# An antibody Fv against a bacterial antibiotic biosynthesis monooxygenase

Target monooxygenase: MIARTWRGATRARDAEEYLAYLHATGLPGYGATPGNRGVLALRRLEGDRAEFLLVTLWDSLEAIRRFAGDDVERAVFYPEDDRFLVAREERVSHYEVVFRGEGPGS

Starting Fv: VH: EVQLVESGGGLVQPGGSLRLSCAASGFNLGGFFIHWVRQAPGKGLEWVASINTWVNITSYADSVKGRFTISADTSKNTAYLQMNSLRAEDTAVYYCARIMPGPPRLANPEENRYYWGQGTLVTVSS VL: DIQMTQSPSSLSASVGDRVTITCRASQSISNFLAWYQQKPGKAPKLLIYSTTKLQSGVPSRFSGSRSGTDFTLTISSLQPEDFATYYCQQFDYKGYRLTFGQGTKVEIK

Computed backbone of the complex, before any changes:
């Protein structure tokens, strides 16, 4: 299992609209790709910025290619990303998942 | 092959109820926007309801709010429109559609983001 | 709510004519605007998405453009198979709402 991570940031005032845009673009793209095992979209407000971290789980690099194309480390962008993002990773990071523990729940 | 097939249309009296089904194949229903759009005879397209199947957030046109309920059952790969308190003006062909609001990825501009079923006729008549 | 006012409601044209159809949004909207063609008894067929992008398999005589809140579908040289009704459609992804224009029937002269 491979974890794929991407970081970007918006202005704080754009955080909610950007999240709505993600639900229209990238998040369904993950959910529609065979071999995706899950998505965490994380957000932190830092002053006048909203930082986003997307952590996605995949069966293999082949599964990631179905989403990202042949250059698997290139970040996947949508046409309006430039309107929202004040900072972004152009290339993503991939990690081998070497352990995954389930919590006891609440 | 992505397909959407509507069923459950028919003749119903005013005040009655009907449940439409939209069976999806070629993709998993979860993670998409599913919509119902209707067209009365000789009239234009009218949006009825939408669901984001990932977060189960729904929206409705004012003309149907409180009477119609959109839902999805991902285990059956099927979306539904429950129609209650039907009126003559609800007579229409009802389409199920998968329409993603955003553009395709820049890396894959030919990604198909728009699929329509063939429609099912609902007639509300005494 | 966003309203899309489509004009004209109908038009008559000859094969070879240049045809333009306009949708005006009641307020500023994103570029998430689509154009459909519909023939009687059939589901709508997508022509243009994201305001200007031609759907795969659609002839290049179809094009889309935008000026402010005005969106335009152009058929550069009308063909016999283009006699149909055309709709614009926008999706407000913030409110999860679709809106269609009222339609434009293109008839043979």
């Amino acid at each position: 299992m491979i974890a794929r991570t991407w970081r970007g940031a918006t202005r704080a005032r754009d955080a909610e609209e950007y999240l709505a845009y993600l639900h229209a673009t990238g998040l369904p793209g993950y959910g529609a790709t065979p071999g995706n095992r899950g998505v965490l979209a994380l957000r932190r407000l830092e002053g006048d910025r909203a930082e986003f971290l997307l952590v996605t789980l995949w069966d293999s690099l082949e599964a990631i290619r179905r989403f990202a194309g042949d250059d698997v480390e290139r970040a996947v962008f949508y046409p309006e990303d430039d309107r929202f993002l004040v900072a972004r990773e152009e290339r993503v990071s991939h990690y081998e998942v070497v352990f995954r523990g389930e919590g006891p729940g609440s | 092959e992505v397909q959407l097939v509507e069923s459950g249309g028919g003749l119903v009296q005013p005040g009655g109820s009907l449940r439409l089904s939209c069976a999806a194949s070629g993709f998993n229903l979860g993670g998409f926007f599913i919509h119902w759009v209707r067209q009365a005879p000789g009239k234009g397209l009218e949006w009825v309801a939408s669901i984001n199947t990932w977060v189960n957030i729904t929206s409705y046109a004012d003309s149907v709010k409180g009477r119609f309920t959109i839902s999805a059952d991902t285990s059956k790969n099927t979306a539904y429109l429950q129609m209650n308190s039907l009126r003559a003006e609800d007579t229409a062909v009802y389409y199920c559609a998968r329409i993603m609001p955003g553009p395709p990825r820049l890396a894959n501009p030919e990604e198909n983001r728009y699929y329509w079923g063939q429609g099912t006729l609902v007639t509300v008549s005494s | 709510d966003i309203q899309m006012t489509q004009s004209p409601s109908s038009l008559s044209a000859s094969v070879g004519d240049r045809v333009t159809i306009t949708c005006r949004a009641s307020q500023s909207i994103s570029n998430f605007l689509a154009w459909y063609q519909q023939k009687p008894g059939k589901a709508p067929k997508l022509l243009i998405y994201s305001t200007t992008k031609l759907q795969s398999g659609v002839p290049s005589r179809f094009s889309g453009s935008r000026s402010g809140t005005d969106f335009t579908l152009t058929i550069s040289s009308l063909q016999p198979e283009d006699f149909a009704t055309y709709y614009c459609q926008q999706f407000d992804y913030k409110g999860y709402r679709l809106t269609f224009g009222q339609g434009t029937k293109v008839e043979i002269k």

At the starting site, heavy Trp54 lies against target Leu27, Gly31 and Val39, with heavy Phe32 on target Ala32. Light Tyr93 hydrogen-bonds to target Glu17 and Arg83, and light Lys94 forms a salt bridge with that glutamate.

Binder residues are labelled heavy or light, and numbering is sequential along each chain. All structures and binding outcomes here are computed, not measured.

## CDR-H3 and CDR-L1

Problem: What happens on changing heavy Arg105 to Gln?

Solution: Computed binding goes down, so the starting design stays. Arginine only grazes target Arg66, Phe67, Val76 and Phe77, and the variant cannot be placed reliably, leaving the loss unexplained.

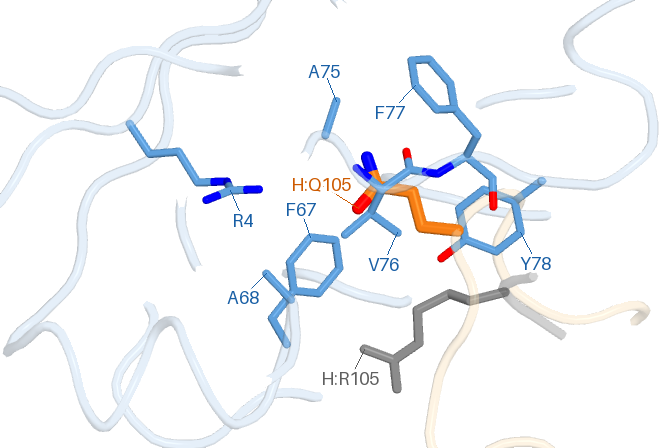
Heavy Arg105 (gray) to Gln (orange), overlaid on the earlier pose near target Phe67, Val76 and Phe77 (blue). Here and below, any dashes link polar atoms that lie close in one sampled model; a bond that most other predictions lack is treated as absent in the text.

Problem: How does light Ser30 to Asn fare?

Solution: The edit is probably unfavorable in the computation and is dropped. Serine brushes target Glu80, but the variant's pose is too uncertain to suggest a cause.

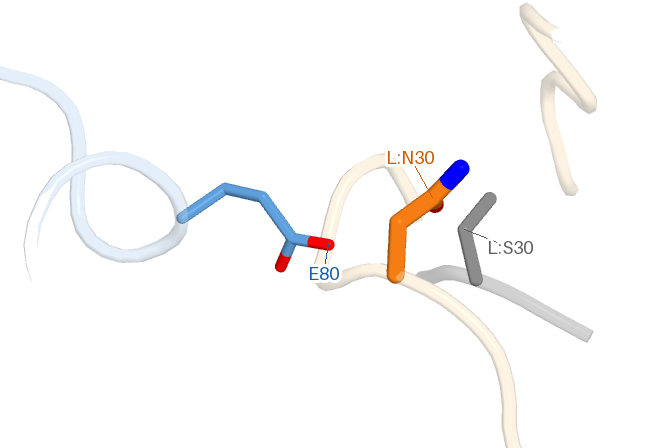
Light Ser30 to Asn beside target Glu80.

Problem: What does heavy Leu106 to Tyr do?

Solution: It is predicted to strengthen binding and is kept. Leucine has no steady partner, whereas tyrosine rests against target Arg74 and Val76, plausibly because its ring reaches farther. Among other shifts, heavy Asn52 gains a hydrogen bond to target His23.

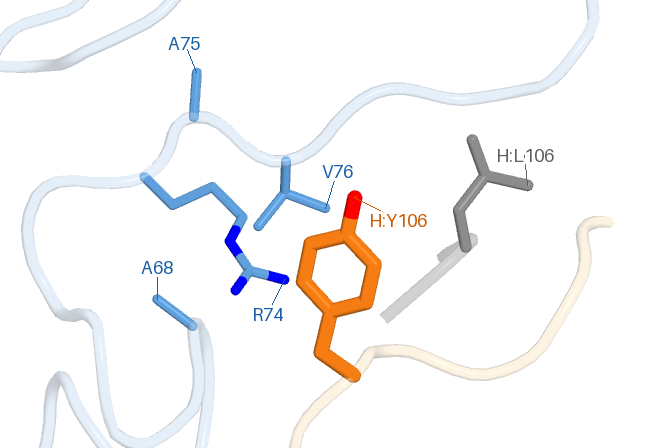
Heavy Leu106 to Tyr near target Arg74 and Val76, with the old binder overlaid on the new pose.

Problem: What follows from light Ser30 to Leu?

Solution: This variant is expected to be a weaker binder, so serine stays. Leucine turns a glancing contact into packing with target Tyr21, Glu80 and Arg83. However, hydrogen bonds from light Tyr93 to target Arg83 and heavy Asn52 to target His23 disappear, which may outweigh the gains.

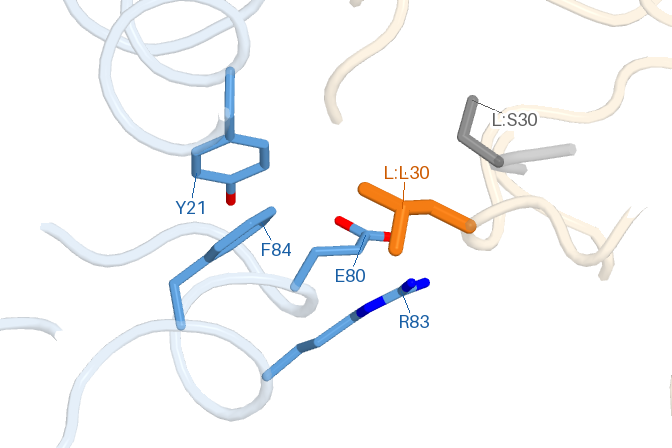
Light Ser30 to Leu among target Tyr21, Glu80 and Arg83.

## CDR-H3, CDR-L3 and CDR-H2

Problem: How do heavy Pro101 to Ile and light Tyr96 to Phe fare together?

Solution: Computed binding goes up, and both edits carry forward. Light Phe96 settles against target His23 and Ala24, where tyrosine only skimmed target Ala20. Heavy Ile101 touches target Ala24 less than proline did, and heavy Trp54 gains a hydrogen bond to the target Leu27 backbone. Neither edit can be credited alone.

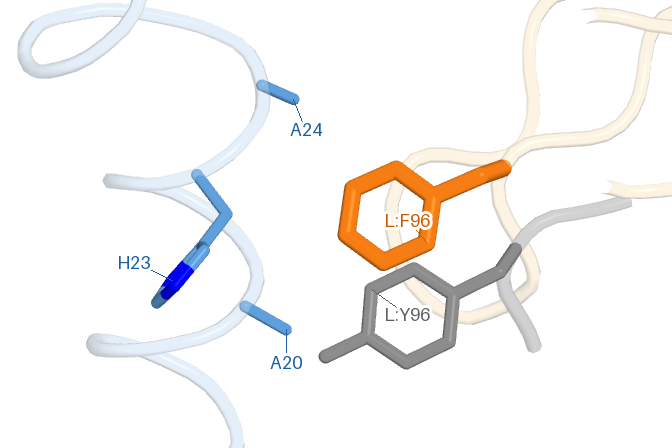
Light Tyr96 to Phe near target Ala20, His23 and Ala24.

Problem: What about heavy Val55 to Leu with heavy Pro103 to Val?

Solution: The pair is computed to be highly unfavorable and is discarded. Heavy Leu55 retains target His23, Leu27 and Pro28. Heavy Val103 trades proline's packing against target Tyr78 and Pro79 for a backbone hydrogen bond to that tyrosine, and heavy Trp54 loses its hydrogen bond. Either edit could be responsible.

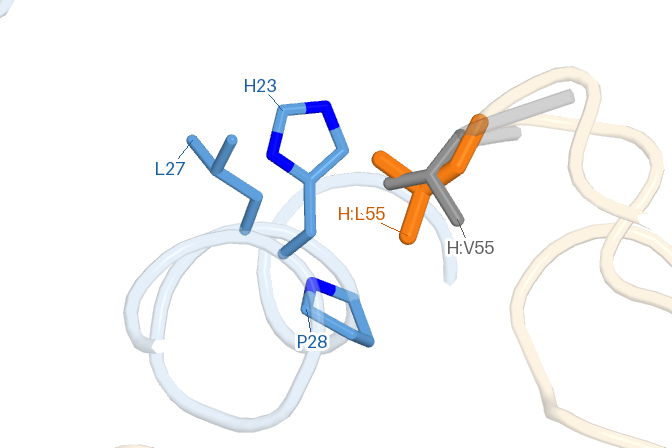
Heavy Val55 to Leu beside target His23, Leu27 and Pro28.

Problem: What does heavy Pro103 to Gly do alone?

Solution: It is predicted to weaken binding greatly, so proline remains. Glycine also swaps the packing for a backbone hydrogen bond to target Tyr78. The pose shifts, separating heavy Val55 from target Leu27 and Pro28. Proline's ring may supply a fit and stiffness that both glycine and valine lack.

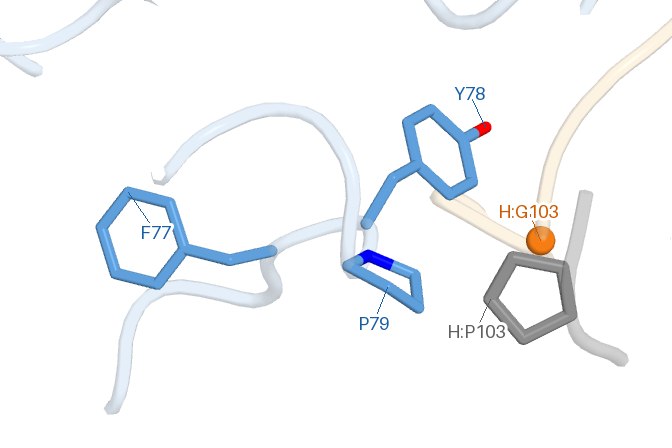
Heavy Pro103 to Gly near target Phe77, Tyr78 and Pro79.

Problem: How does light Lys94 to Tyr compare with the best design so far?

Solution: It is expected to be a weaker binder and is set aside. Tyrosine keeps lysine's contact with target Glu17 and adds target Ala20. Losing a positive charge beside glutamate may be the cost, although the best design so far shows no steady salt bridge there.

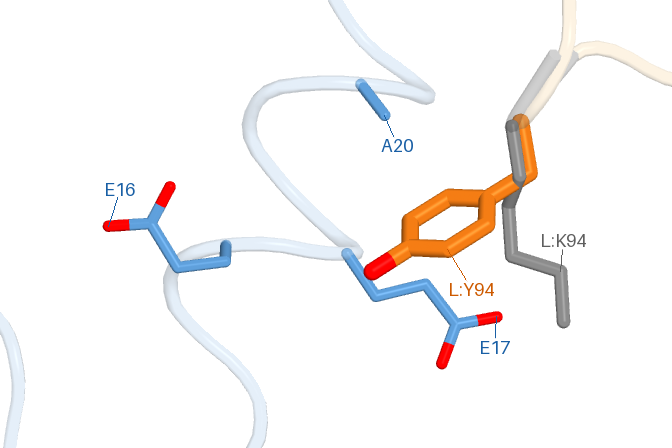
Light Lys94 to Tyr near target Glu16, Glu17 and Ala20.

Problem: What is the effect of heavy Gly102 to Gln?

Solution: The edit is computed to be favorable and joins the best design so far. Glycine hardly reaches target Tyr78, while glutamine hydrogen-bonds to target Tyr21 and Glu80 and lies along target Pro79. Its long, polar side chain appears to bridge the target's helix and loop.

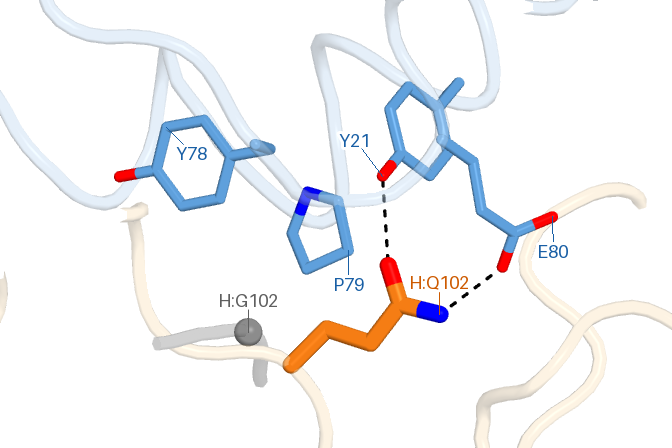
Heavy Gly102 to Gln among target Tyr21, Pro79 and Glu80.

## The target's helical face and adjoining loop

Problem: What comes of heavy Trp54 to Ser?

Solution: Computed binding goes down sharply, and tryptophan stays. It covers target Tyr30, Gly31 and Val39 and hydrogen-bonds to the target Leu27 backbone. Serine makes no lasting contact, presumably being too short to replace either role of the indole.

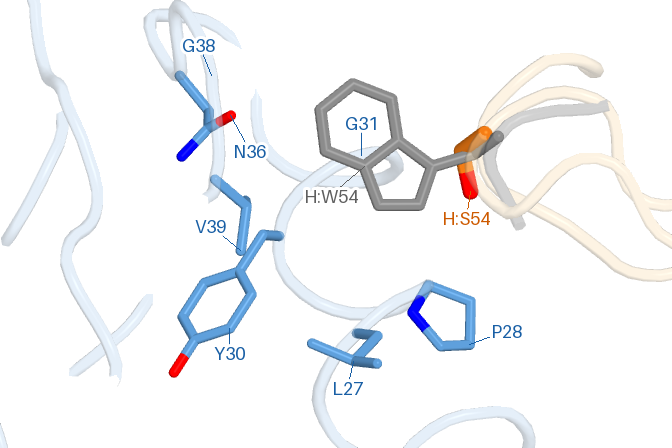
Heavy Trp54 to Ser near target Leu27, Tyr30, Gly31 and Val39.

Problem: How does heavy Val55 to Ala fare alongside light Tyr93 to Leu?

Solution: The pair is predicted to weaken binding, and neither edit is kept. Alanine retains target His23 but loses target Leu27 and Pro28. Leucine still meets target Ala20 and Tyr21 but lacks the hydroxyl for hydrogen bonds to target Glu17 and Arg83. Both losses may contribute.

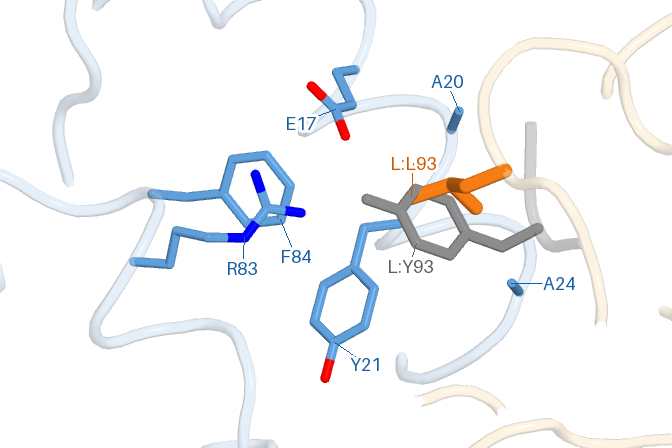
Light Tyr93 to Leu among target Glu17, Ala20, Tyr21 and Arg83.

Problem: What happens with heavy Asn52 to Lys?

Solution: The variant is expected to be a far weaker binder and is dropped. Asparagine now only brushes target Pro28, and no dependable pose emerges with lysine. A long, charged side chain may fit poorly, but the contacts cannot establish that.

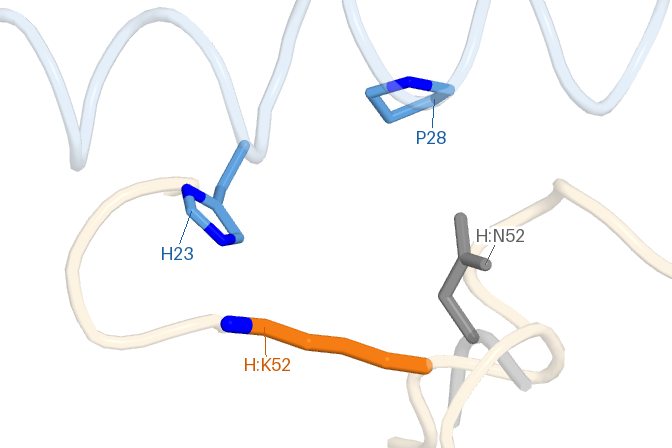
Heavy Asn52 to Lys, overlaid on the earlier pose near target His23 and Pro28.

Problem: What do light Phe32 to Ile and light Ser50 to Ala do together?

Solution: Computed binding is essentially unchanged, so the best design so far stands. Phenylalanine lies against target Tyr21, Ala24 and Thr25, whereas isoleucine merely grazes the tyrosine. Alanine loses serine's faint contact with target Pro79. The contacts do not explain why these losses are tolerated.

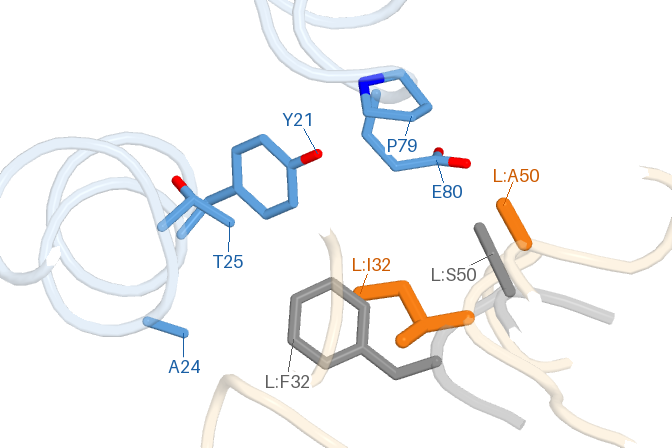
Light Phe32 to Ile and light Ser50 to Ala near target Tyr21, Ala24, Thr25 and Pro79.

Problem: What about heavy Phe33 to Tyr?

Solution: The edit is computed to be roughly neutral and is not adopted. Phenylalanine skims target His23, Ala24 and Pro28; tyrosine hydrogen-bonds to that histidine's backbone and rests on the proline. The new bond may only repay the cost of removing water from the hydroxyl.

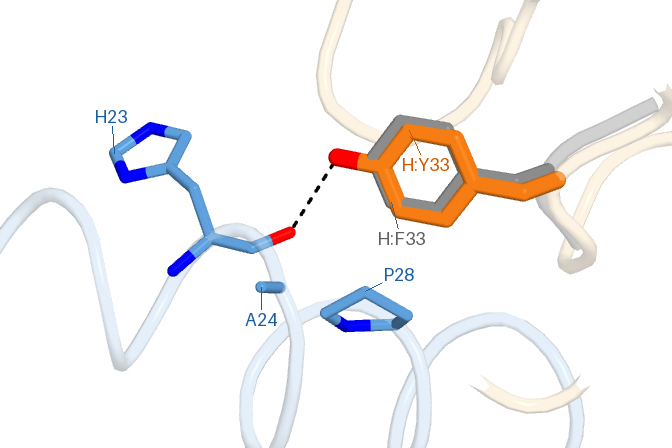
Heavy Phe33 to Tyr beside target His23, Ala24 and Pro28.

Problem: How does heavy Phe32 to Ile turn out?

Solution: It is predicted to weaken binding severely, so phenylalanine remains. Both residues contact target Ala32, so the contacts do not explain the drop. A flat ring may fit here better than a branched side chain.

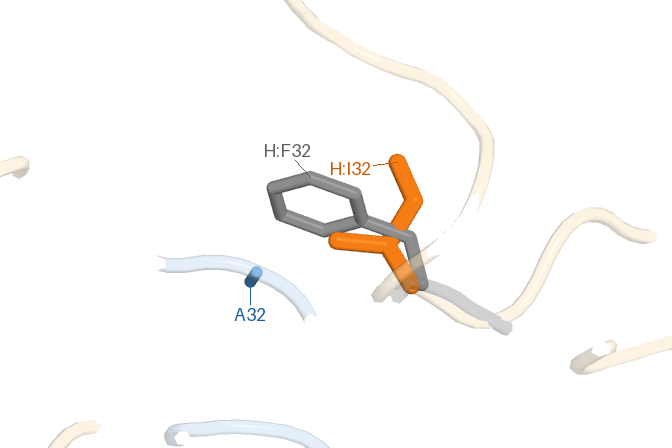
Heavy Phe32 to Ile beside target Ala32.

Problem: What results from heavy Pro104 to Trp?

Solution: Computed binding goes down, and proline stays. Tryptophan keeps proline's partners, target Val76 and Tyr78, adds target Gly29 and Phe67, and hydrogen-bonds to the latter's backbone. Yet heavy Gln102 loses its hydrogen bond to target Tyr21, and heavy Arg105 loses its hold on target Tyr78. The bulky ring may gain contacts at its neighbours' expense.

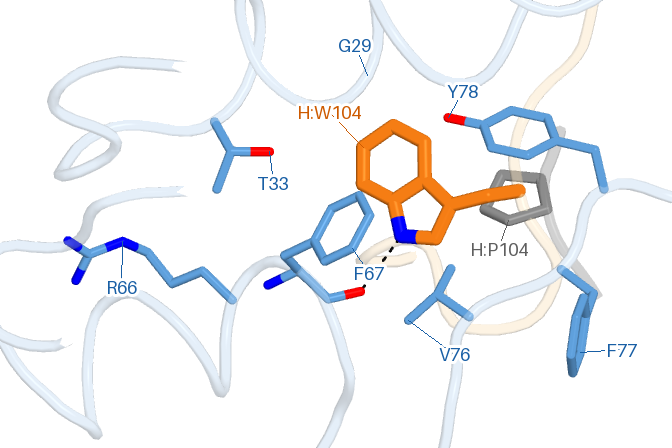
Heavy Pro104 to Trp among target Gly29, Phe67, Val76 and Tyr78.

## The whole interface

The overall best design carries heavy Pro101 to Ile, heavy Gly102 to Gln, heavy Leu106 to Tyr and light Tyr96 to Phe. It is expected to be a far stronger binder than the starting Fv.

Final Fv: VH: EVQLVESGGGLVQPGGSLRLSCAASGFNLGGFFIHWVRQAPGKGLEWVASINTWVNITSYADSVKGRFTISADTSKNTAYLQMNSLRAEDTAVYYCARIMIQPPRYANPEENRYYWGQGTLVTVSS VL: DIQMTQSPSSLSASVGDRVTITCRASQSISNFLAWYQQKPGKAPKLLIYSTTKLQSGVPSRFSGSRSGTDFTLTISSLQPEDFATYYCQQFDYKGFRLTFGQGTKVEIK

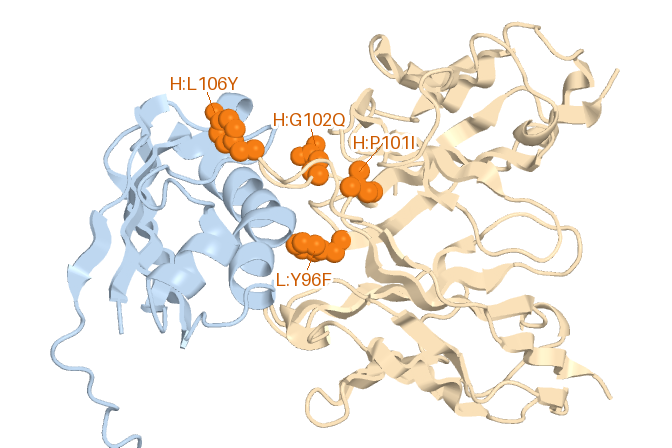
The final complex, with the target pale blue, the binder pale orange and side chains that differ from the start as orange spheres.

Along the target's helical face, the predictions favor aromatic side chains: heavy Trp54 at target Leu27, Tyr30, Gly31 and Val39, and heavy Phe32 at target Ala32. Paired edits give less direct support to nonpolar heavy Val55 and light Phe96 beside target His23, and to light Tyr93 linking target Glu17 and Arg83.

Along target Arg74 to Asp82, they favor polar heavy Gln102, rigid heavy Pro103 and Pro104, and aromatic heavy Tyr106. They also favor keeping heavy Arg105, which in the final model pairs backbones with target Phe77 and forms a salt bridge with target Asp82, despite nearby target Arg88.

The predictions argue against lysine in place of heavy Asn52, tyrosine in place of light Lys94, and enlarging light Ser30. Above all, they favor adding contacts from underused positions while preserving the aromatic anchors and the shape of the CDR-H3 tip.